# An antibody Fv at the surface of a HigA antidote protein

The starting design was an antibody Fv that sat against helices and adjoining loops of a bacterial HigA family addiction module antidote protein, with its heavy chain making most of the contact. All structures and binding effects described here were computed, and none was measured.

Target sequence: MTTEQLTSIHPGEILLEDFIKQLGVSQYRLCKDISVQPRRINQIVRGERSITAETALRLSRYFGTSDRSWLNLNSL

Starting design: VH: QVQLVQSGAEVKKPGASVKVSCKAFGYDFTSGLMHWVRQAPGQGLEWVGWIFPNRDMTRYAQKFQGRVTMTRDTSISTAYMELSRLRSDDTAVYYCARASEESFSRIESWGQGTMVTVSS VL: DIQMTQSPSSVSASVGDRVTIACQASQYISYMLNWYQQRPGKAPQLLIYKASNLHSGVPSRFSGSGSGTDFTLTINSLQPEDFATYYCQQHLELPITFGGGTKLEIK

Here is the predicted structure of the unmutated complex.
């Protein structure tokens, strides 16, 4: 494990690299499917916005992850 | 404990179709991505595609596009992979495999495999 | 598509040896690489994710390193149960691709 992975991982990097890209969906399509403004997802992915509890719930319902997965990443 | 139990071995003739099942236990079947990966005898691993049961979405490797169909029945927690117009080089063990909750490409739980033999 | 090349294709070693297995990607993949172990007649099992993180339950004699295009799996103090084939897998982009495998044989 690199030191960057432990100290600087942003939830947006995980959302993009481990989920969005793996499904091959656009950020726009994700936003439509979870009813979130595209700008919000774009800002999360770019590391400019944290994941709120409501957005975390919508992401976990969409990807089938636990609600806590996204919220725990915010507190890294 | 996640467990994936696949249907039994199949012997098919060229031109036929095969449908392999994969029943999931120990987790919410609608949570997570299900990969299908095959391995020809003595060969390496080859990704066939995935199904996302929650959204009934699929993605197939280009070489299988048009011949493979992945489906699921959420009422019995079962995924299916059907491969049509079989050729001898489709002879392989076919695995279903569930992705980690932390990454859709981190494959953590594998079924036991289903041998599909295609011969005249 | 990202091609993954493993070397060597096979290796013989003795119990207690240190063994290294290489994996090279055809383009930059950062550290988006997993390692799997497949024992004869069994399904593959995850060993290492994101180049260097041990999966739960994997013995500490296994380690991974590398980033970019060049990656290494190392087994310290080889044990008899480590007889298997090892595969690398990139997860930067679809389609998911695996290396050709490295068969580890115990002398």
């Amino acid at each position: 494990m690199t030191t960057e992975q432990l100290t600087s991982i942003h939830p947006g990097e995980i959302l993009l690299e481990d989920f969005i890209k793996q499904l091959g969906v656009s950020q726009y399509r994700l936003c439509k499917d979870i009813s979130v403004q595209p700008r919000r997802i774009n800002q999360i992915v770019r590391g400019e916005r944290s994941i709120t509890a409501e957005t975390a719930l919508r992401l976990s319902r969409y990807f089938g992850t636990s609600d806590r997965s996204w919220l725990n990443l915010n507190s890294l | 404990q996640v467990q994936l139990v696949q249907s039994g071995a199949e012997v098919k003739k060229p031109g036929a179709s095969v449908k392999v099942s994969c029943k999931a236990f120990g987790y919410d079947f609608t949570s997570g991505l299900m990969h299908w990966v095959r391995q020809a005898p003595g060969q390496g691993l080859e990704w066939v595609g995935w199904i996302f049961p929650n959204r009934d979405m699929t993605r197939y490797a280009q070489k299988f596009q048009g011949r493979v169909t992945m489906t699921r029945d959420t009422s019995i927690s079962t995924a299916y992979m059907e491969l049509s117009r079989l050729r001898s080089d489709d002879t392989a063990v076919y695995y279903c495999a569930r992705a980690s909750e932390e990454s859709f490409s981190r494959i953590e739980s594998w079924g036991q495999g289903t041998m599909v033999t295609v011969s005249s | 598509d990202i091609q993954m090349t493993q070397s060597p294709s096979s290796v013989s070693a003795s119990v207690g040896d240190r063994v290294t297995i290489a994996c090279q990607a055809s383009q930059y993949i950062s550290y988006m690489l997993n390692w799997y172990q497949q024992r004869p007649g069994k399904a593959p099992q995850l060993l290492i994710y994101k180049a260097s993180n041990l999966h739960s339950g994997v013995p500490s004699r296994f380690s991974g390193s590398g980033s970019g295009t060049d990656f290494t799996l190392t087994i310290n103090s080889l044990q008899p149960e480590d007889f298997a084939t090892y595969y690398c897998q990139q997860h930067l982009e679809l389609p998911i691709t695996f290396g050709g495998g490295t068969k580890l044989e115990i002398k």

Numbering is sequential along each chain, with binder residues labelled heavy or light. In CDR-H3, heavy Phe104 lay among target Phe19, Gln22, Leu23 and Phe63. CDR-H2 covered target Leu23 and the stretch from Arg61 to Phe63, while heavy Ser103 and light Lys50 converged on target Asp18. Each round made one swap in the incumbent, the best design up to that point.

## Around target Asp18 and Gln22

Round 1 made heavy p.Ser103Ile, replacing a serine that lay against target Asp18 and hydrogen-bonded to it. The variant ranked lower than the starting design and could not be placed reliably on the target. Isoleucine has no hydroxyl to offer a carboxylate, and its branched bulk may also have fitted poorly.

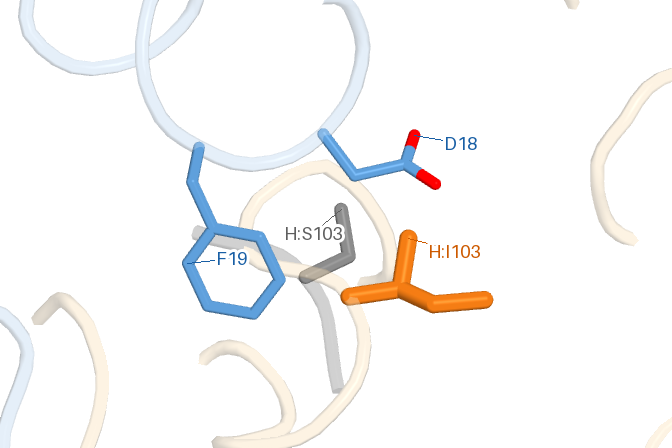
Heavy p.Ser103Ile, with the old side chain in gray, the new one in orange, and target Asp18 and Phe19 in blue. The close-ups each come from a single predicted structure, whose polar contacts are dashed; the text goes by what most predictions agree on, which may be fewer bonds.

In round 2, light p.Lys50Ile changed the CDR-L2 lysine that formed a salt bridge with target Asp18. Predicted binding was far weaker, and no dependable pose emerged. The likely cost was leaving the aspartate beside a hydrocarbon group, without its countercharge.

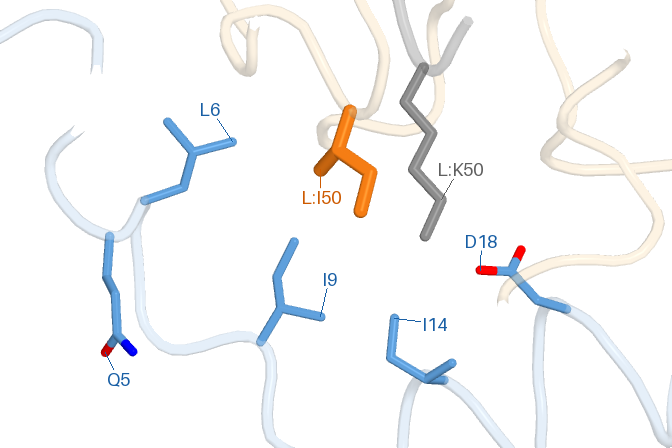
Light p.Lys50Ile with target Asp18, Ile14 and nearby residues.

Heavy Ser105, which rested against target Gln22, was changed in round 3 by p.Ser105Leu. The predicted effect was strongly negative. The geometry of the complex was uncertain, but a position suited to a small polar residue may have been unable to accommodate leucine.

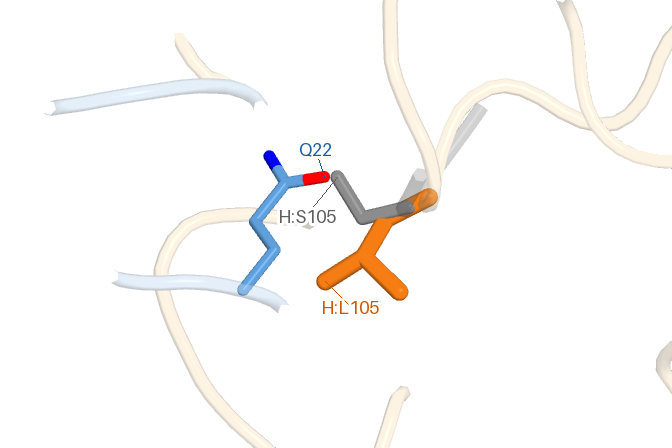
Heavy p.Ser105Leu beside target Gln22.

Round 4 introduced heavy p.Arg59Met where the arginine only grazed target Leu23 and Gly24. The ranking hardly moved, and arginine was retained. Methionine still brushed target Leu23, suggesting that the positive charge contributed little in this design.

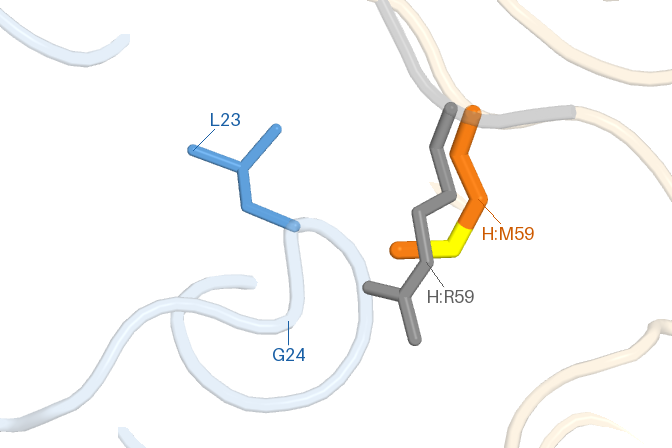
Heavy p.Arg59Met with target Leu23 and Gly24.

Light p.His91Leu, in round 5, altered a CDR-L3 residue whose backbone hydrogen-bonded to target Gln22. Predicted binding was essentially unchanged, and the swap was set aside. Leucine made the same bond, and a main-chain contact would be expected to depend little on the side chain.

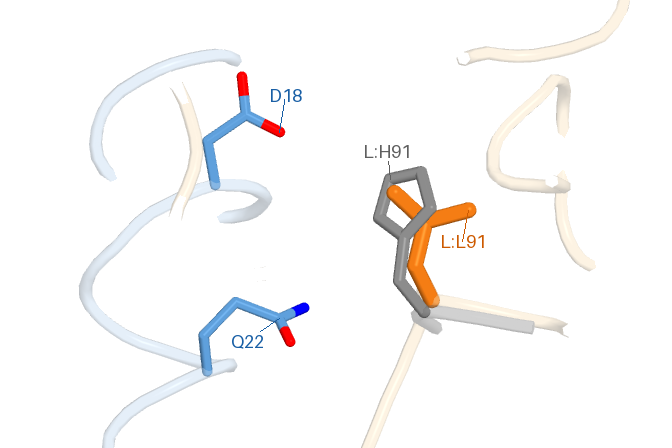
Light p.His91Leu near target Asp18 and Gln22.

Round 6 tested light p.Asn53Asp at a CDR-L2 position with no persistent target contact. This variant ranked lower and gave no trustworthy pose. No lost contact at this position explains the result, although a new negative charge near light Lys50 might have disturbed its pairing with target Asp18.

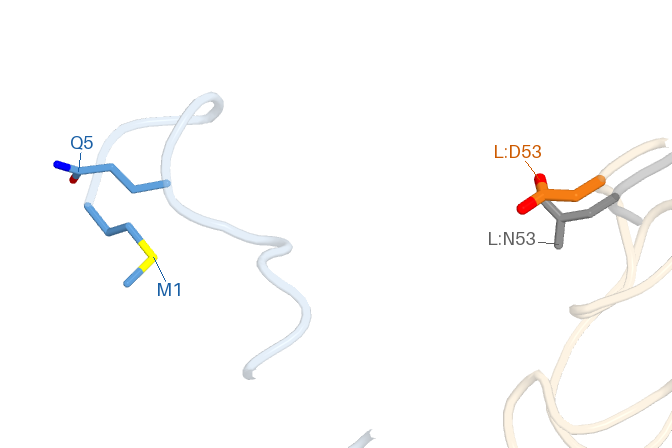
Light p.Asn53Asp with target Met1 and Gln5.

## CDR-H2 and target Arg61 to Gly64

In round 7, heavy p.Asn54His replaced an asparagine that hydrogen-bonded to the backbone of target Arg61 and Tyr62. The variant ranked higher and became the incumbent. Histidine kept the bond to target Arg61, gave up that to Tyr62 and settled against Gly64. Elsewhere, heavy Leu33 gained contact with target Leu23, and heavy Ser31 left target Gly64. The ring probably helped by combining a hydrogen bond with a broader packing surface.

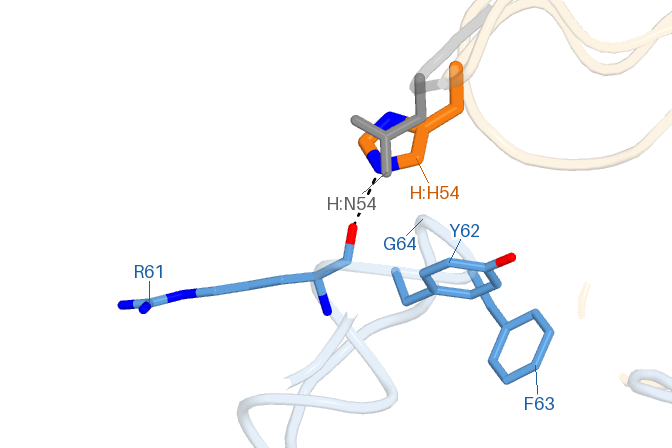
Heavy p.Asn54His with target Arg61 through Gly64.

Round 8 applied heavy p.His54Tyr to that histidine, with its bond to target Arg61 and its contact with Gly64. The predicted effect was neutral, so histidine stayed. Tyrosine preserved the bond and spread across target Arg61, Tyr62, Phe63 and Gly64, but the wider contact apparently brought no net benefit.

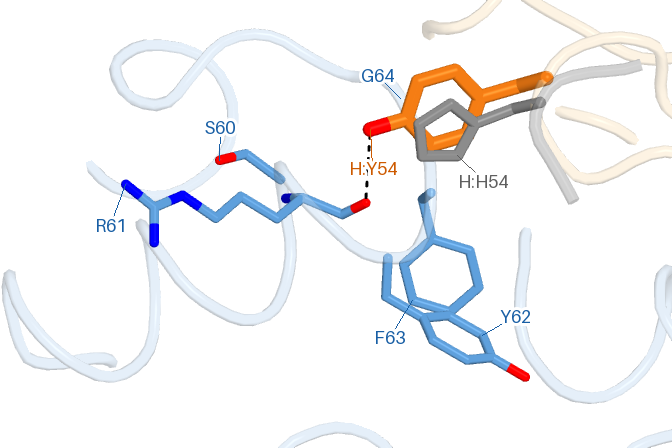
Heavy p.His54Tyr alongside target Ser60 through Gly64.

Heavy p.Phe52Lys, in round 9, exchanged a ring that lay against target Leu23 and Phe63. The design ranked far lower, with no reliable binding arrangement. Lysine presumably sacrificed aromatic packing while bringing a charge to a hydrophobic patch, where burying it would be costly.

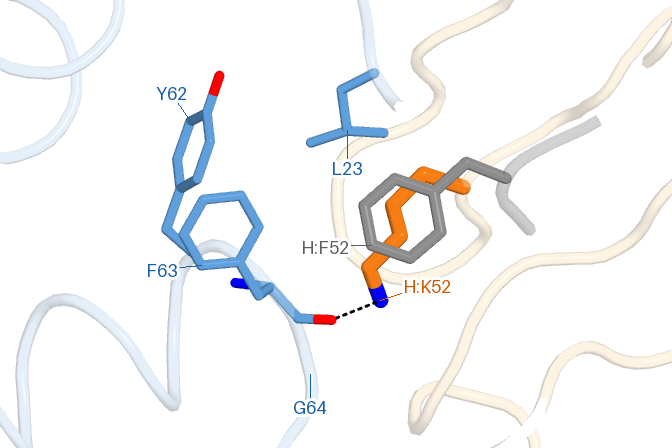
Heavy p.Phe52Lys with target Leu23, Tyr62, Phe63 and Gly64.

Round 10 made heavy p.His54Arg, again replacing the histidine that engaged target Arg61 and Gly64. Predicted binding stayed about level, and the incumbent stood. Arginine bonded to the backbone of target Arg61 and leaned on Arg61, Phe63 and Gly64, while light Tyr31 lost a contact with target Glu13. Quite different side chains thus seemed adequate if they could both make the bond and reach the glycine.

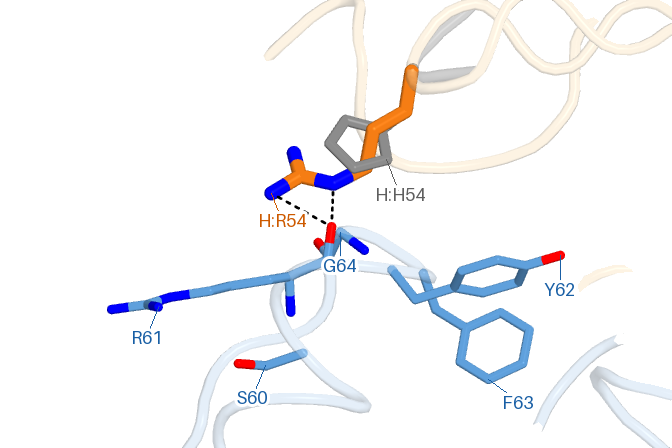
Heavy p.His54Arg with target Ser60 through Gly64.

## Across the heavy-chain loops

In round 11, heavy p.Ser105Tyr put an aromatic residue in place of the serine beside target Gln22. Predicted binding was weaker. Tyrosine packed against that glutamine and formed hydrogen bonds with it, but heavy Trp50 lost its bond to the glutamine's backbone and heavy Leu33 lost contact with target Leu23. The new interactions seemingly displaced existing ones. Both larger replacements for this serine were unfavorable, though tyrosine's hydrogen bonding may have made it less damaging than leucine.

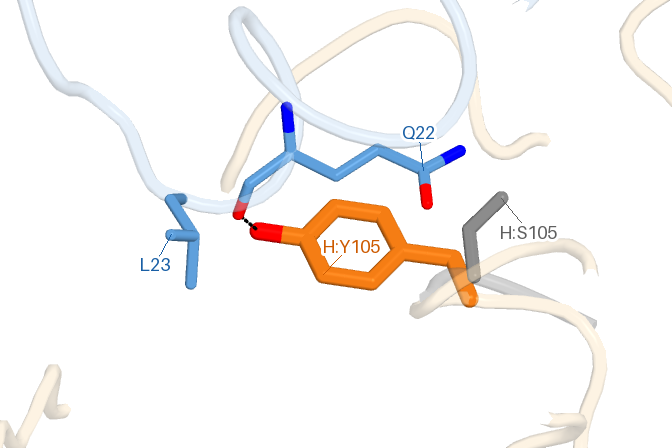
Heavy p.Ser105Tyr next to target Gln22 and Leu23.

Round 12 examined heavy p.Phe104Gly. The phenylalanine nestled among target Phe19, Gln22, Leu23 and Phe63 and shared a main-chain hydrogen bond with target Asp18. The predicted effect was large and negative, and the pose was left unresolved. Removing the ring probably emptied the hydrophobic center of the interface, and glycine may also have loosened the loop.

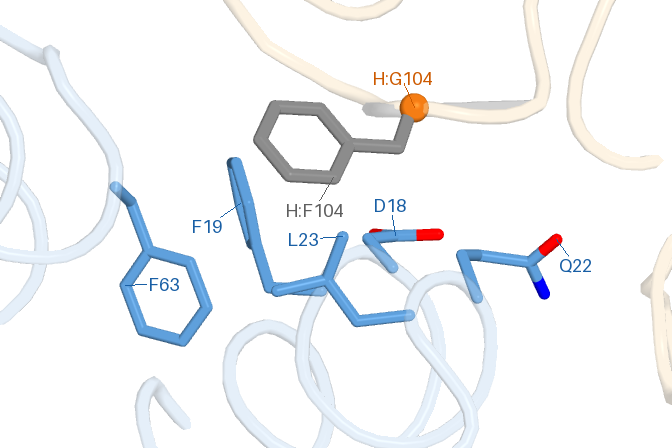
Heavy p.Phe104Gly laid onto the earlier design's pose, with target Asp18, Phe19, Gln22, Leu23 and Phe63.

Heavy p.Glu101Arg reversed a charge in round 13, at a CDR-H3 residue that only skimmed target Phe19 and Thr65. It ranked lower than the incumbent. Arginine touched the same residues just as lightly. Heavy His54 gained packing against target Arg61, whereas heavy Leu33 parted from target Leu23 and light Tyr31 from target Glu13. The penalty may have arisen indirectly, through loop shape or electrostatics.

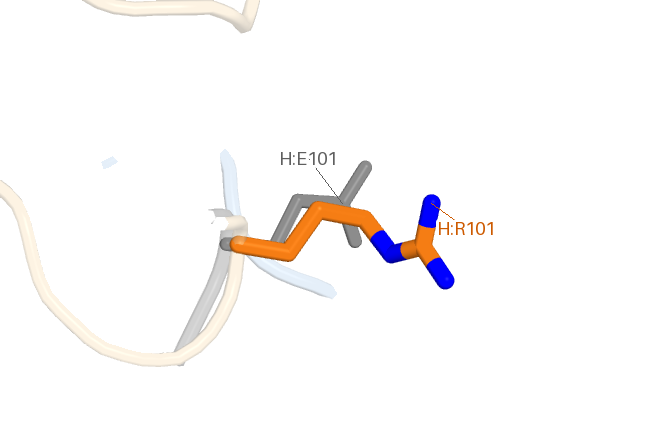
Heavy p.Glu101Arg, with no target residue close enough to be drawn.

Round 14 brought heavy p.His54Ser to the CDR-H2 position that bonded to target Arg61 and covered Gly64. The swap weakened predicted binding. Serine made only glancing contact with target Tyr62, and light Tyr31 again lost target Glu13. Serine was probably too short for the backbone bond that asparagine, histidine, tyrosine and arginine had all made.

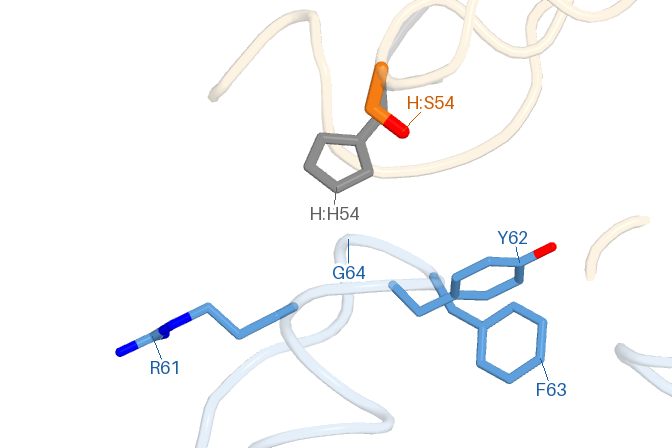
Heavy p.His54Ser with target Arg61 through Gly64.

## The margins of the interface

In round 15, light p.Leu92Ser changed a CDR-L3 leucine in faint contact with target Glu17, Lys21 and Gln22. Predicted binding was stronger, and the swap joined heavy His54 in the incumbent. Serine merely brushed target Glu17 and Lys21, so no new contact accounted for the gain. A small polar group may have suited this charged edge better than leucine did.

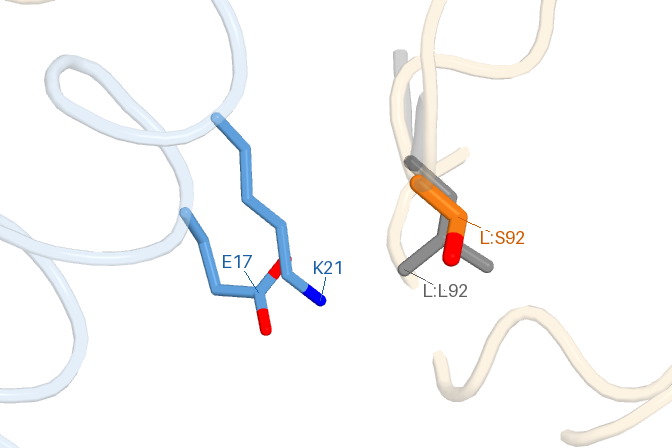
Light p.Leu92Ser near target Glu17 and Lys21.

Round 16 made heavy p.Ala99Thr at a CDR-H3 position without sustained target contact. The predicted effect was positive, and this variant became the incumbent. Threonine made no steady contact either, leaving the result unexplained at the interface. Better support for the loop carrying heavy Phe104 is one possibility.

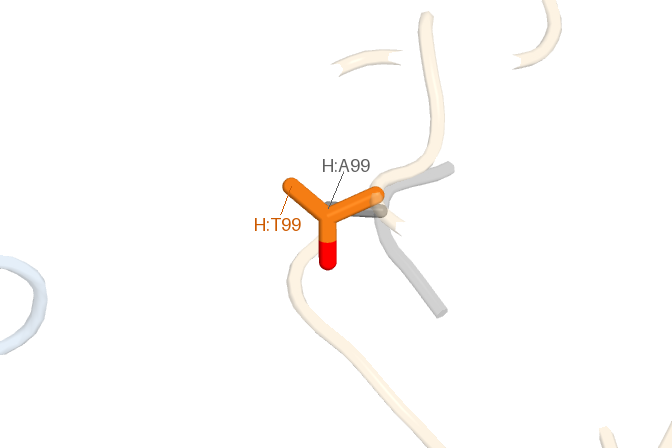
Heavy p.Ala99Thr, with no target residue near enough to show.

Light p.Tyr49Leu, in round 17, altered a framework residue that had no lasting contact with the target. The variant ranked about the same and was not carried forward. Leucine likewise stayed out of the interface, which probably explains the tolerance.

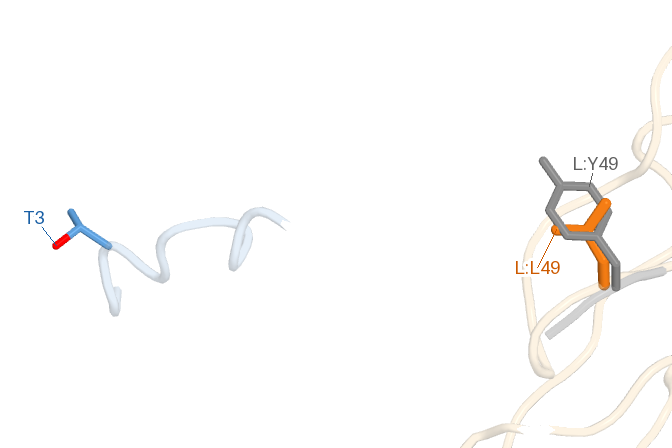
Light p.Tyr49Leu with target Thr3.

Round 18 tested light p.Leu94Phe, where the CDR-L3 leucine lightly touched target Lys21 through Gly24. Predicted binding showed no clear change, so leucine remained. Phenylalanine rested on target Gln22, and heavy Met57 took over from heavy Leu33 against target Leu23. These gains and losses may have cancelled.

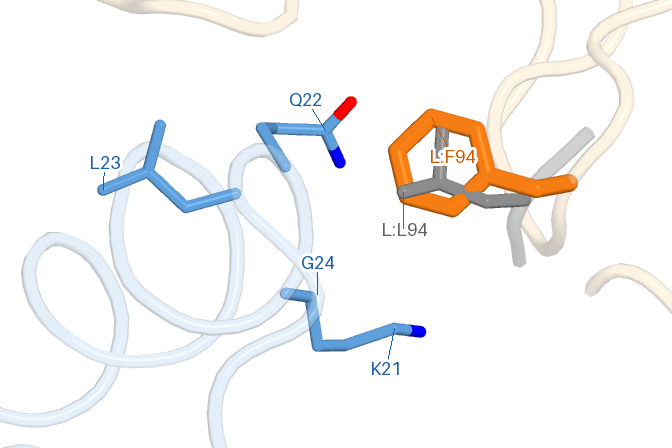
Light p.Leu94Phe beside target Lys21 through Gly24.

## The interface as a whole

The best design was the incumbent from round 16, which carried heavy p.Asn54His, light p.Leu92Ser and heavy p.Ala99Thr. It ranked far higher than the start, and its interface was predicted with confidence. In that model, heavy Ser105 also hydrogen-bonded to target Asp18, and heavy Arg59 to the backbone of target Leu23 and Gly24.

Final design: VH: QVQLVQSGAEVKKPGASVKVSCKAFGYDFTSGLMHWVRQAPGQGLEWVGWIFPHRDMTRYAQKFQGRVTMTRDTSISTAYMELSRLRSDDTAVYYCARTSEESFSRIESWGQGTMVTVSS VL: DIQMTQSPSSVSASVGDRVTIACQASQYISYMLNWYQQRPGKAPQLLIYKASNLHSGVPSRFSGSGSGTDFTLTINSLQPEDFATYYCQQHSELPITFGGGTKLEIK

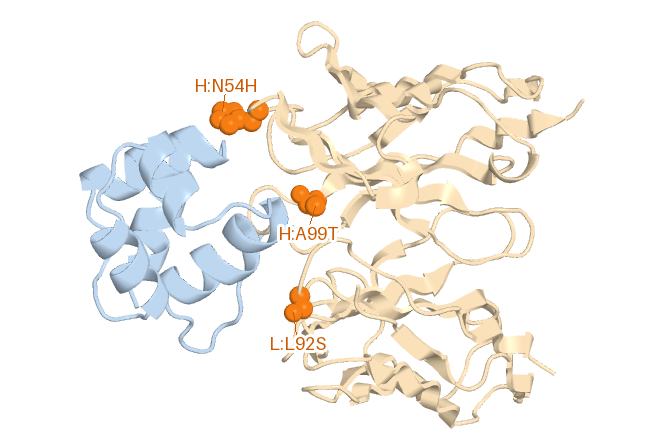
The whole final complex, with the target in pale blue, the binder in pale orange and the side chains that differ from the start as orange spheres.

The predictions favored a binder that covered the hydrophobic patch at target Phe19, Leu23 and Phe63 with aromatic rings, supplied here by heavy Phe104 and Phe52, alongside the untested heavy Trp50. Target Asp18 was best served by a positive charge at light position 50 and a small hydrogen-bonding residue at heavy 103, with another serine at heavy 105 beside target Gln22. Heavy position 54 called for a side chain able to bond to the backbone of target Arg61 and cover Gly64, with histidine, tyrosine and arginine about equal. At the margins, serine was preferred at light 92 and threonine at heavy 99, for less certain reasons.

By the same predictions, the changes to avoid were removing the central phenylalanine rings, giving target Asp18 hydrophobic partners, enlarging heavy Ser105 and shortening heavy His54 to serine. Aspartate at light 53 and arginine at heavy 101 were also disfavored, suggesting that charge can matter even where direct contact is slight or absent.